Client: My target is an (R)-hydratase from Alphaproteobacteria: MAHETHHTITEADIEAFASVSGDYNPLHMDEEFAKGTIFKGRIAHGALTASYISGILGNDLPGPGAIFTDLALQFKRPVRIGDEVIARAEVSEKIEKGARVTLSCKCMVNGKTVVEGQAKVVAPRRKD

My starting design is a 63-residue minibinder: SYEDEVRLQDLKDILAEYEQMLAEILAKDKGGDPEDEQDIRYGQDKIREVRRDIAALKAKMAQ

Backbone model:
């Protein structure tokens, strides 16, 4: 079982994530500052990109009622304003006792991996 | 497997991208600038990480 979602990174998304997270690092917020770095321009918050995985877990797979217990991700490439991020989660392991699910997670831009890792959830129980 | 070969190529591409980024910073570095030093460390650390991932994947594929 797998699920994908698509997200285009906008200036408004960067501002909203900075506001909600408190992360106003000039690497994300100040183009002139960011131009002087190895990235040569602003990059999106890694955590914003990672948040798309949380959306899949809570909305789609396993979906409503899932309890997110672990997230271990590596940031492989920077993500830039205007990029379309494809977030994907795929079930890699199920443990019947305790309804524990491990998902392989990946985010891609233009077919190139920007984030990869895994998440663990306690899946919602079915009544019956 | 095909998926392993696709992943290996992606890792090699990541490595080349960071090698180029680091080379550009090193070509500009005149020493002593703290932001250049941070960028150099970041690039070096990323290259080491990707090289480890490549080696691990190659070992898996050889089994």
């Amino acid at each position: 079982m797998a699920h994908e979602t698509h997200h285009t990174i906008t200036e408004a998304d960067i501002e909203a994530f900075a506001s909600v997270s408190g992360d106003y690092n000039p690497l994300h917020m100040d183009e002139e500052f960011a131009k002087g770095t190895i990235f040569k321009g602003r990059i999106a918050h890694g955590a914003l990109t990672a948040s798309y995985i949380s959306g899949i877990l809570g909305n789609d797979l396993p979906g409503p009622g899932a309890i997110f217990t672990d997230l271990a991700l590596q940031f492989k490439r920077p993500v830039r304003i205007g990029d379309e991020v494809i977030a994907r989660a795929e079930v890699s392991e199920k443990i019947e006792k305790g309804a524990r699910v491990t998902l392989s997670c990946k985010c891609m831009v233009n077919g190139k991996t920007v984030v990869e890792g895994q998440a663990k959830v306690v899946a919602p129980r079915r009544k019956d | 497997s095909y998926e392993d070969e696709v992943r290996l190529q992606d890792l090699k591409d990541i490595l080349a991208e960071y090698e180029q980024m680091l080379a550009e910073i090193l070509a500009k570095d005149k020493g002593g600038d703290p932001e250049d030093e941070q960028d150099i460390r970041y690039g070096q650390d990323k290259i080491r990480e990707v090289r480890r991932d490549i080696a691990a994947l190659k070992a898996k594929m050889a089994q």

How does it sit on the target?

Consultant: The structures and binding effects here are all inferred by computation, not observed. Two binder helices lie across the target's loops and strands. The binder's Asp10, Glu17, Glu49 and Asp53 form salt bridges with a positive patch made of target Lys76, Arg77 and Lys112. Its Met21, Ile25, Asp39 and Tyr42 gather around target Ile38, while its Tyr18, Asp39 and Lys46 hydrogen-bond to the target's backbone.

Client: What happens to binding when the binder carries Y18Q?

Consultant: Binding is predicted to deteriorate, so the start remains the running best. Tyr18, on the binder's first helix, hydrogen-bonds to the backbone of target Lys76. The glutamine candidate has no reliable placement; its shorter side chain may not reach that partner.

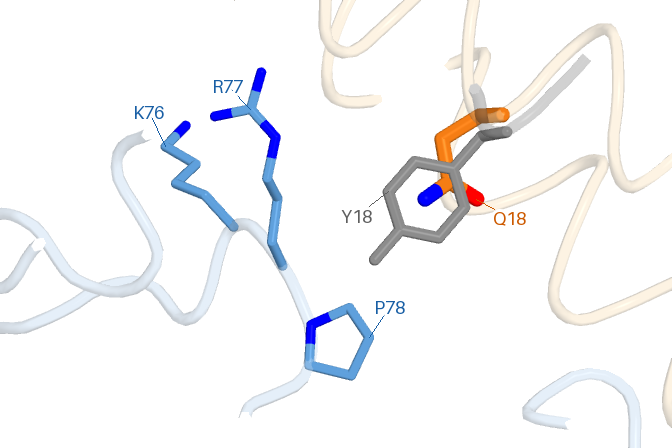
Y18Q beside target Lys76, Arg77 and Pro78, with the old side chain gray, the new one orange and the target's residues blue. Dashes in these pictures mark polar contacts in a single prediction; the text goes by what most predictions agree on, which may be fewer bonds.

Client: I only have budget for improvements. Does D10W with Y42I qualify?

Consultant: It doesn't; predicted binding drops sharply. Binder Asp10 pairs with target Arg77 and hydrogen-bonds to Thr113, while Tyr42, on the second helix, rests against target Ile38 and Phe39. The new arrangement is uncertain, and losing either the charge or the aromatic ring could be responsible.

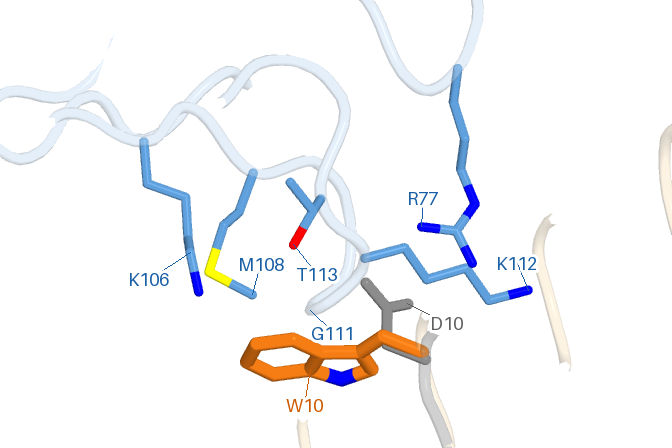
D10W laid onto the earlier design's pose, near target Arg77, Lys112 and Thr113.

Client: Should I14M bind worse than the running best?

Consultant: No, it is expected to bind better, and it becomes the running best. Both side chains lie against target Lys76 and Arg77 from the first helix, but binder Asp10 now gains a backbone hydrogen bond with Arg77. Flexible, unbranched methionine may let the helix settle more snugly.

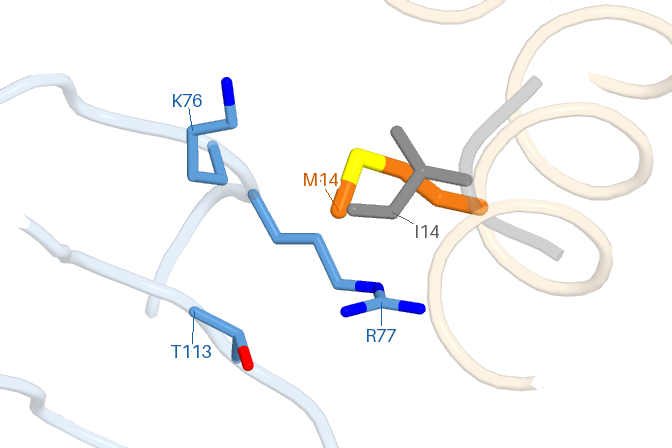
I14M with target Lys76, Arg77 and Thr113.

Client: Frankly, is E24D with E49K good or bad news for binding?

Consultant: The prediction is neutral news, so neither is kept. On the first helix, Asp24 retains the salt bridge to target Lys40 and adds packing there. On the second, Lys49 replaces a salt bridge to target Lys76 with a like charge. Binder Lys28 gains a hydrogen bond to the backbone of target Gly36, and binder Lys46 leans on Lys76, so gains and losses may cancel.

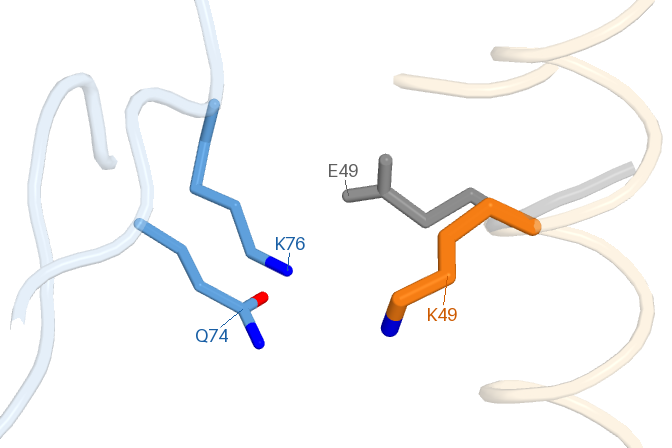
E49K with target Gln74 and Lys76.

Client: Is the candidate with M14Q and K46R stronger or weaker than the running best?

Consultant: Much weaker, by prediction. Binder Met14 covers target Lys76 and Arg77, and Lys46, on the second helix, hydrogen-bonds to the backbone of target Phe75. No dependable complex emerges. Glutamine may pack less well, or arginine's broad tip may fit poorly, but the effects cannot be separated.

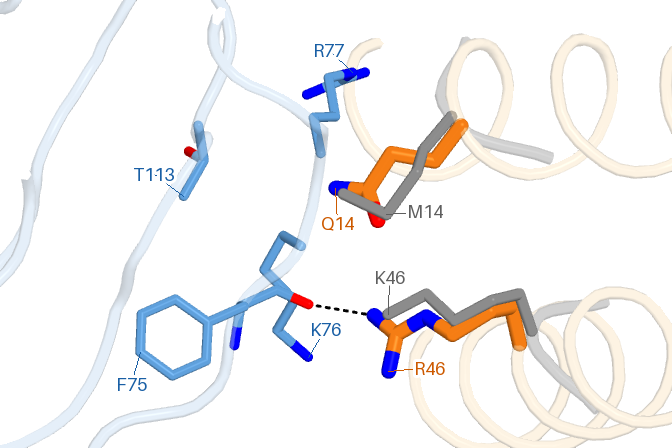
M14Q and K46R with target Phe75, Lys76, Arg77 and Thr113.

Client: Is binding preserved, improved or reduced following D13Q?

Consultant: Reduced, in the model. Asp13, on the first helix, only grazes target Arg77, and glutamine just brushes Arg77 and Lys112. Those contacts explain little, though removing a negative charge near this positive patch may weaken longer-range attraction.

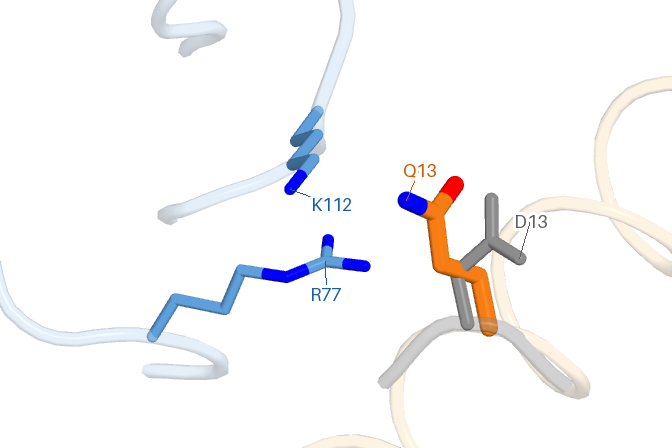
D13Q with target Arg77 and Lys112.

Client: What happens with E17R and Y42D together?

Consultant: Predicted binding deteriorates greatly, and the binder's position becomes uncertain. Glu17, on the first helix, bridges target Arg77 and Lys112, which arginine would probably repel. Aspartate at binder position 42 would also put a charge where a ring covers the target's hydrophobic Ile38 and Phe39.

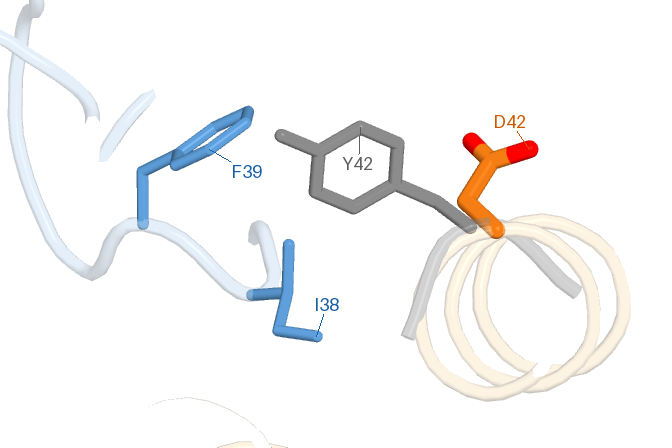
Y42D laid onto the earlier design's pose, with target Ile38 and Phe39.

Client: Does E17L with D39P earn a place in my budget?

Consultant: It doesn't; computed binding goes far down. Binder Leu17 still touches target Arg77 but cannot form glutamate's salt bridges. On the second helix, Pro39 keeps contact with target Ile38, yet loses aspartate's hydrogen bond to that backbone and its packing against Thr37. Proline may also strain the helix.

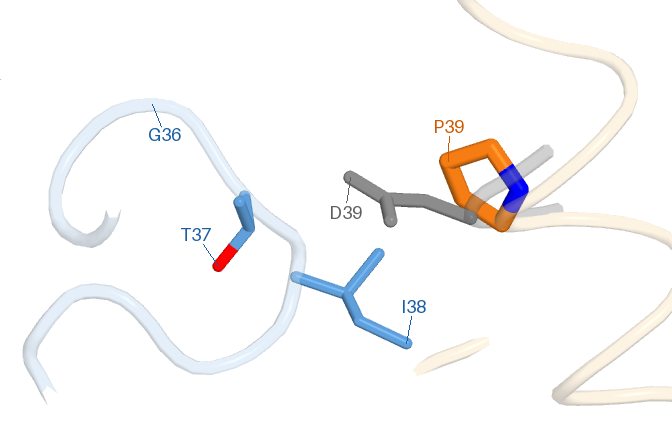
D39P with target Gly36, Thr37 and Ile38.

Client: Should M14Y bind worse than the running best?

Consultant: Yes, it is predicted to be far worse. Binder Met14 fits against target Lys76 and Arg77, whereas the tyrosine candidate cannot be placed with confidence. A large, rigid ring may be too much for that space.

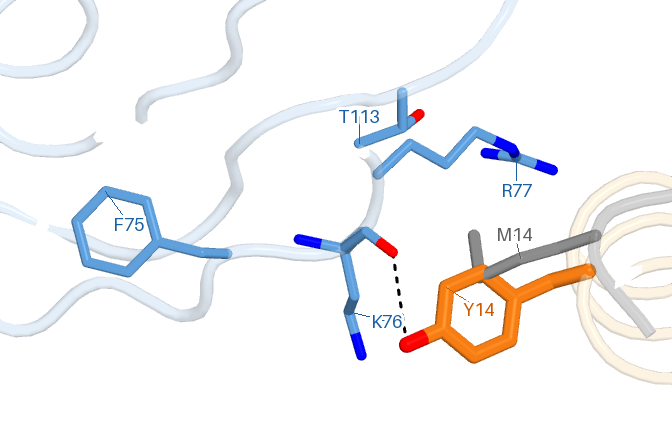
M14Y with target Phe75, Lys76, Arg77 and Thr113.

Client: Is D10A good or bad news?

Consultant: Bad news: modelled binding suffers heavily, with no trustworthy pose. Alanine removes the binder carboxylate that engages target Arg77 and Thr113. Because this substitution comes alone and adds no bulk, it suggests those polar contacts are an anchor.

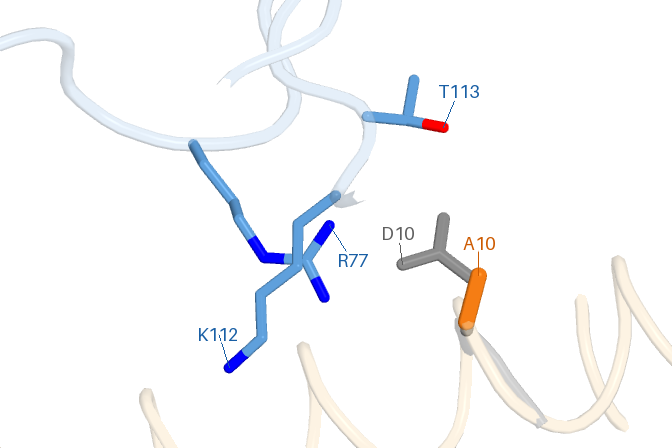
D10A laid onto the earlier design's pose, with target Arg77, Lys112 and Thr113.

Client: Is the candidate with E24D and D29N a stronger or weaker binder?

Consultant: Stronger, by prediction, so both join I14M in the running best. The shorter binder Asp24 again keeps the salt bridge to target Lys40 while packing against it, and binder Lys28 again reaches the backbone of target Gly36. Position 29, in the binder's loop, has no lasting target contact before or after. The recurring contacts hint at a role for E24D, but neither substitution appears alone.

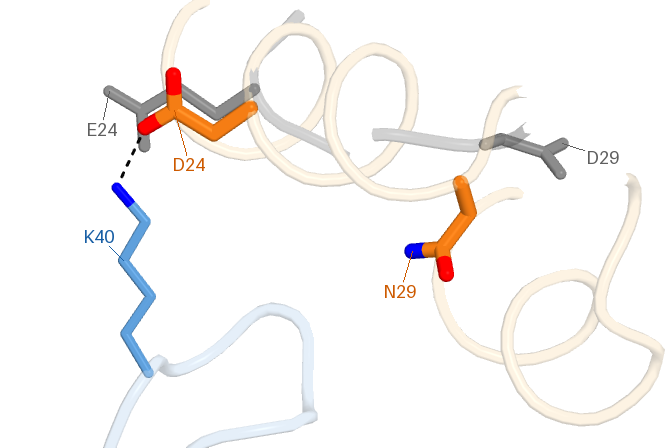
E24D and D29N with target Lys40.

Client: Is binding preserved, improved or reduced following E17K with D53S?

Consultant: Greatly reduced, the prediction says. Binder Glu17 pairs with target Arg77 and Lys112, and Asp53, on the second helix, with target Lys76. The candidate finds no convincing position, plausibly because reversing one charge and removing another spoils the match to the positive patch.

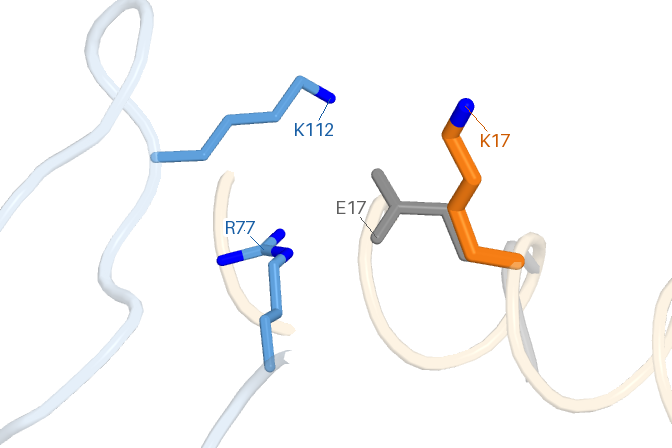
E17K laid onto the earlier design's pose, with target Arg77 and Lys112.

Client: What happens when the binder carries D10H and D39L?

Consultant: Binding is expected to deteriorate severely. Histidine lacks the negative charge that binder Asp10 offers target Arg77, and leucine's side chain cannot replace binder Asp39's hydrogen bond to the backbone of target Ile38. Either loss could matter; the new contacts are too uncertain to read.

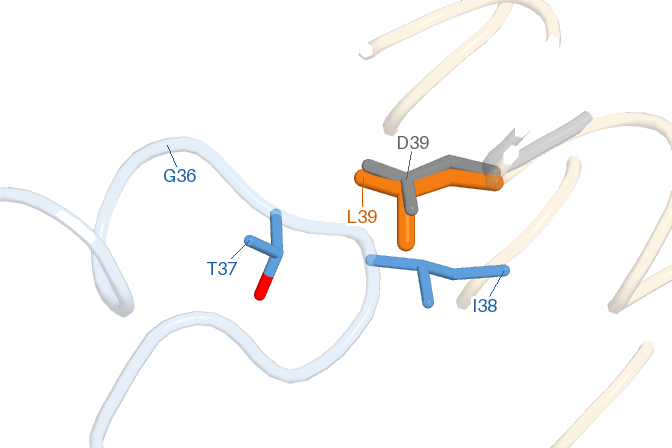
D39L laid onto the earlier design's pose, with target Gly36, Thr37 and Ile38.

Client: Does E19Q qualify as an improvement?

Consultant: It doesn't; predicted binding is flat, so Glu19 stays. Neither side chain at this first-helix position holds a steady contact with the target, which may be why this charge is dispensable.

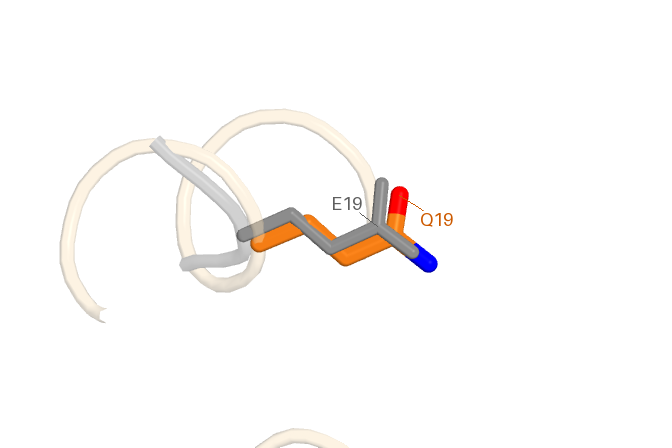
E19Q, with no target residue close enough to be drawn.

Client: Should I25V with E35Q bind worse than the running best?

Consultant: No, it is predicted to bind better, and both are carried forward. On the first helix, the smaller Val25 keeps isoleucine's contact with target Ile38. On the second, Glu35 has no stable contact, while Gln35 skims target Phe33, Gly36 and Thr37. A neutral amide may suit that uncharged surface, but such small contact changes don't settle the cause.

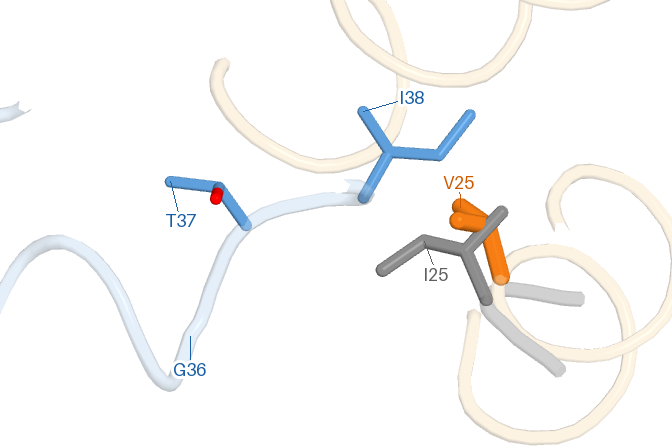
I25V with target Gly36, Thr37 and Ile38.

Client: And is M14E good or bad news?

Consultant: Neutral news in the model, so Met14 stays. Binder Glu14 still lies against target Lys76 and Arg77 and adds a salt bridge to Lys76. However, binder Glu49 trades its own bridge to Lys76 for a hydrogen bond to target Gln74, and binder Arg7 brings a like charge near Lys76. The new pairing seems merely to replace an old one.

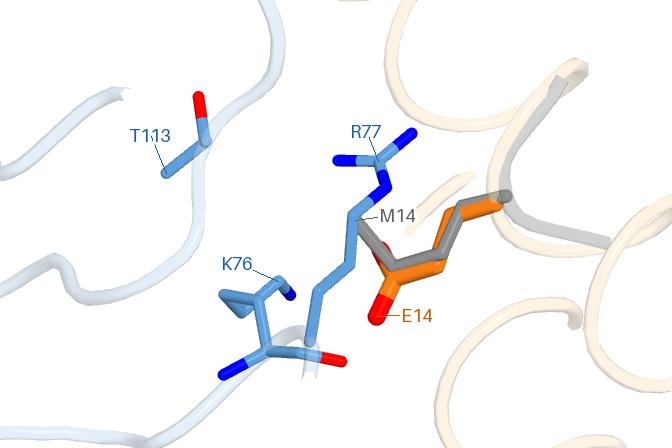
M14E with target Lys76, Arg77 and Thr113.

Client: Which design comes out best overall?

Consultant: The one carrying I14M, E24D, I25V, D29N and E35Q. It is predicted to bind far better than the start, with a confidently modelled interface.

Its sequence is: SYEDEVRLQDLKDMLAEYEQMLADVLAKNKGGDPQDEQDIRYGQDKIREVRRDIAALKAKMAQ

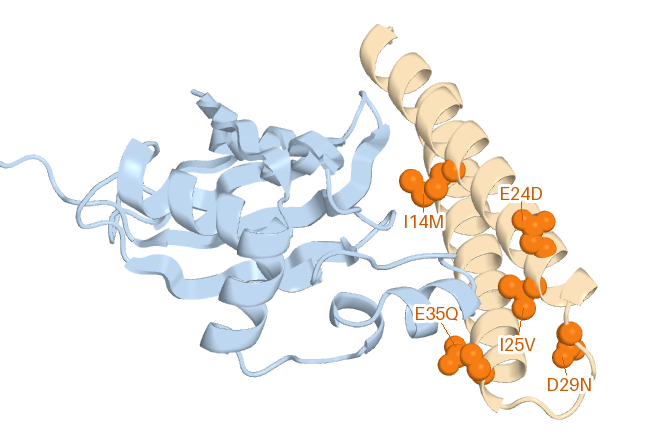
The whole final complex, with the target pale blue, the binder pale orange and the side chains that differ from the start as orange spheres.

Client: So what does this target want from a binder?

Consultant: The predictions favor acidic side chains facing target Lys76, Arg77 and Lys112. The evidence is clearest for binder Asp10, with help from nearby Asp13; support for Glu17, Glu49 and Asp53 comes from contacts and paired substitutions. At binder position 14 they favor a flexible, unbranched side chain, with methionine and glutamate about level. They also favor keeping the binder's hydrogen bonds to the target backbone, from Tyr18 and, less certainly, Lys28, Asp39 and Lys46.

Around target Ile38 and Phe39, the favored design offers hydrophobic Met21, Val25 and Tyr42, with its Asp24 pairing with target Lys40. The predictions argue against removing or reversing the acids facing the positive patch, placing a bulky ring at binder position 14, or swapping the binder's Tyr18, and possibly Tyr42, for something smaller.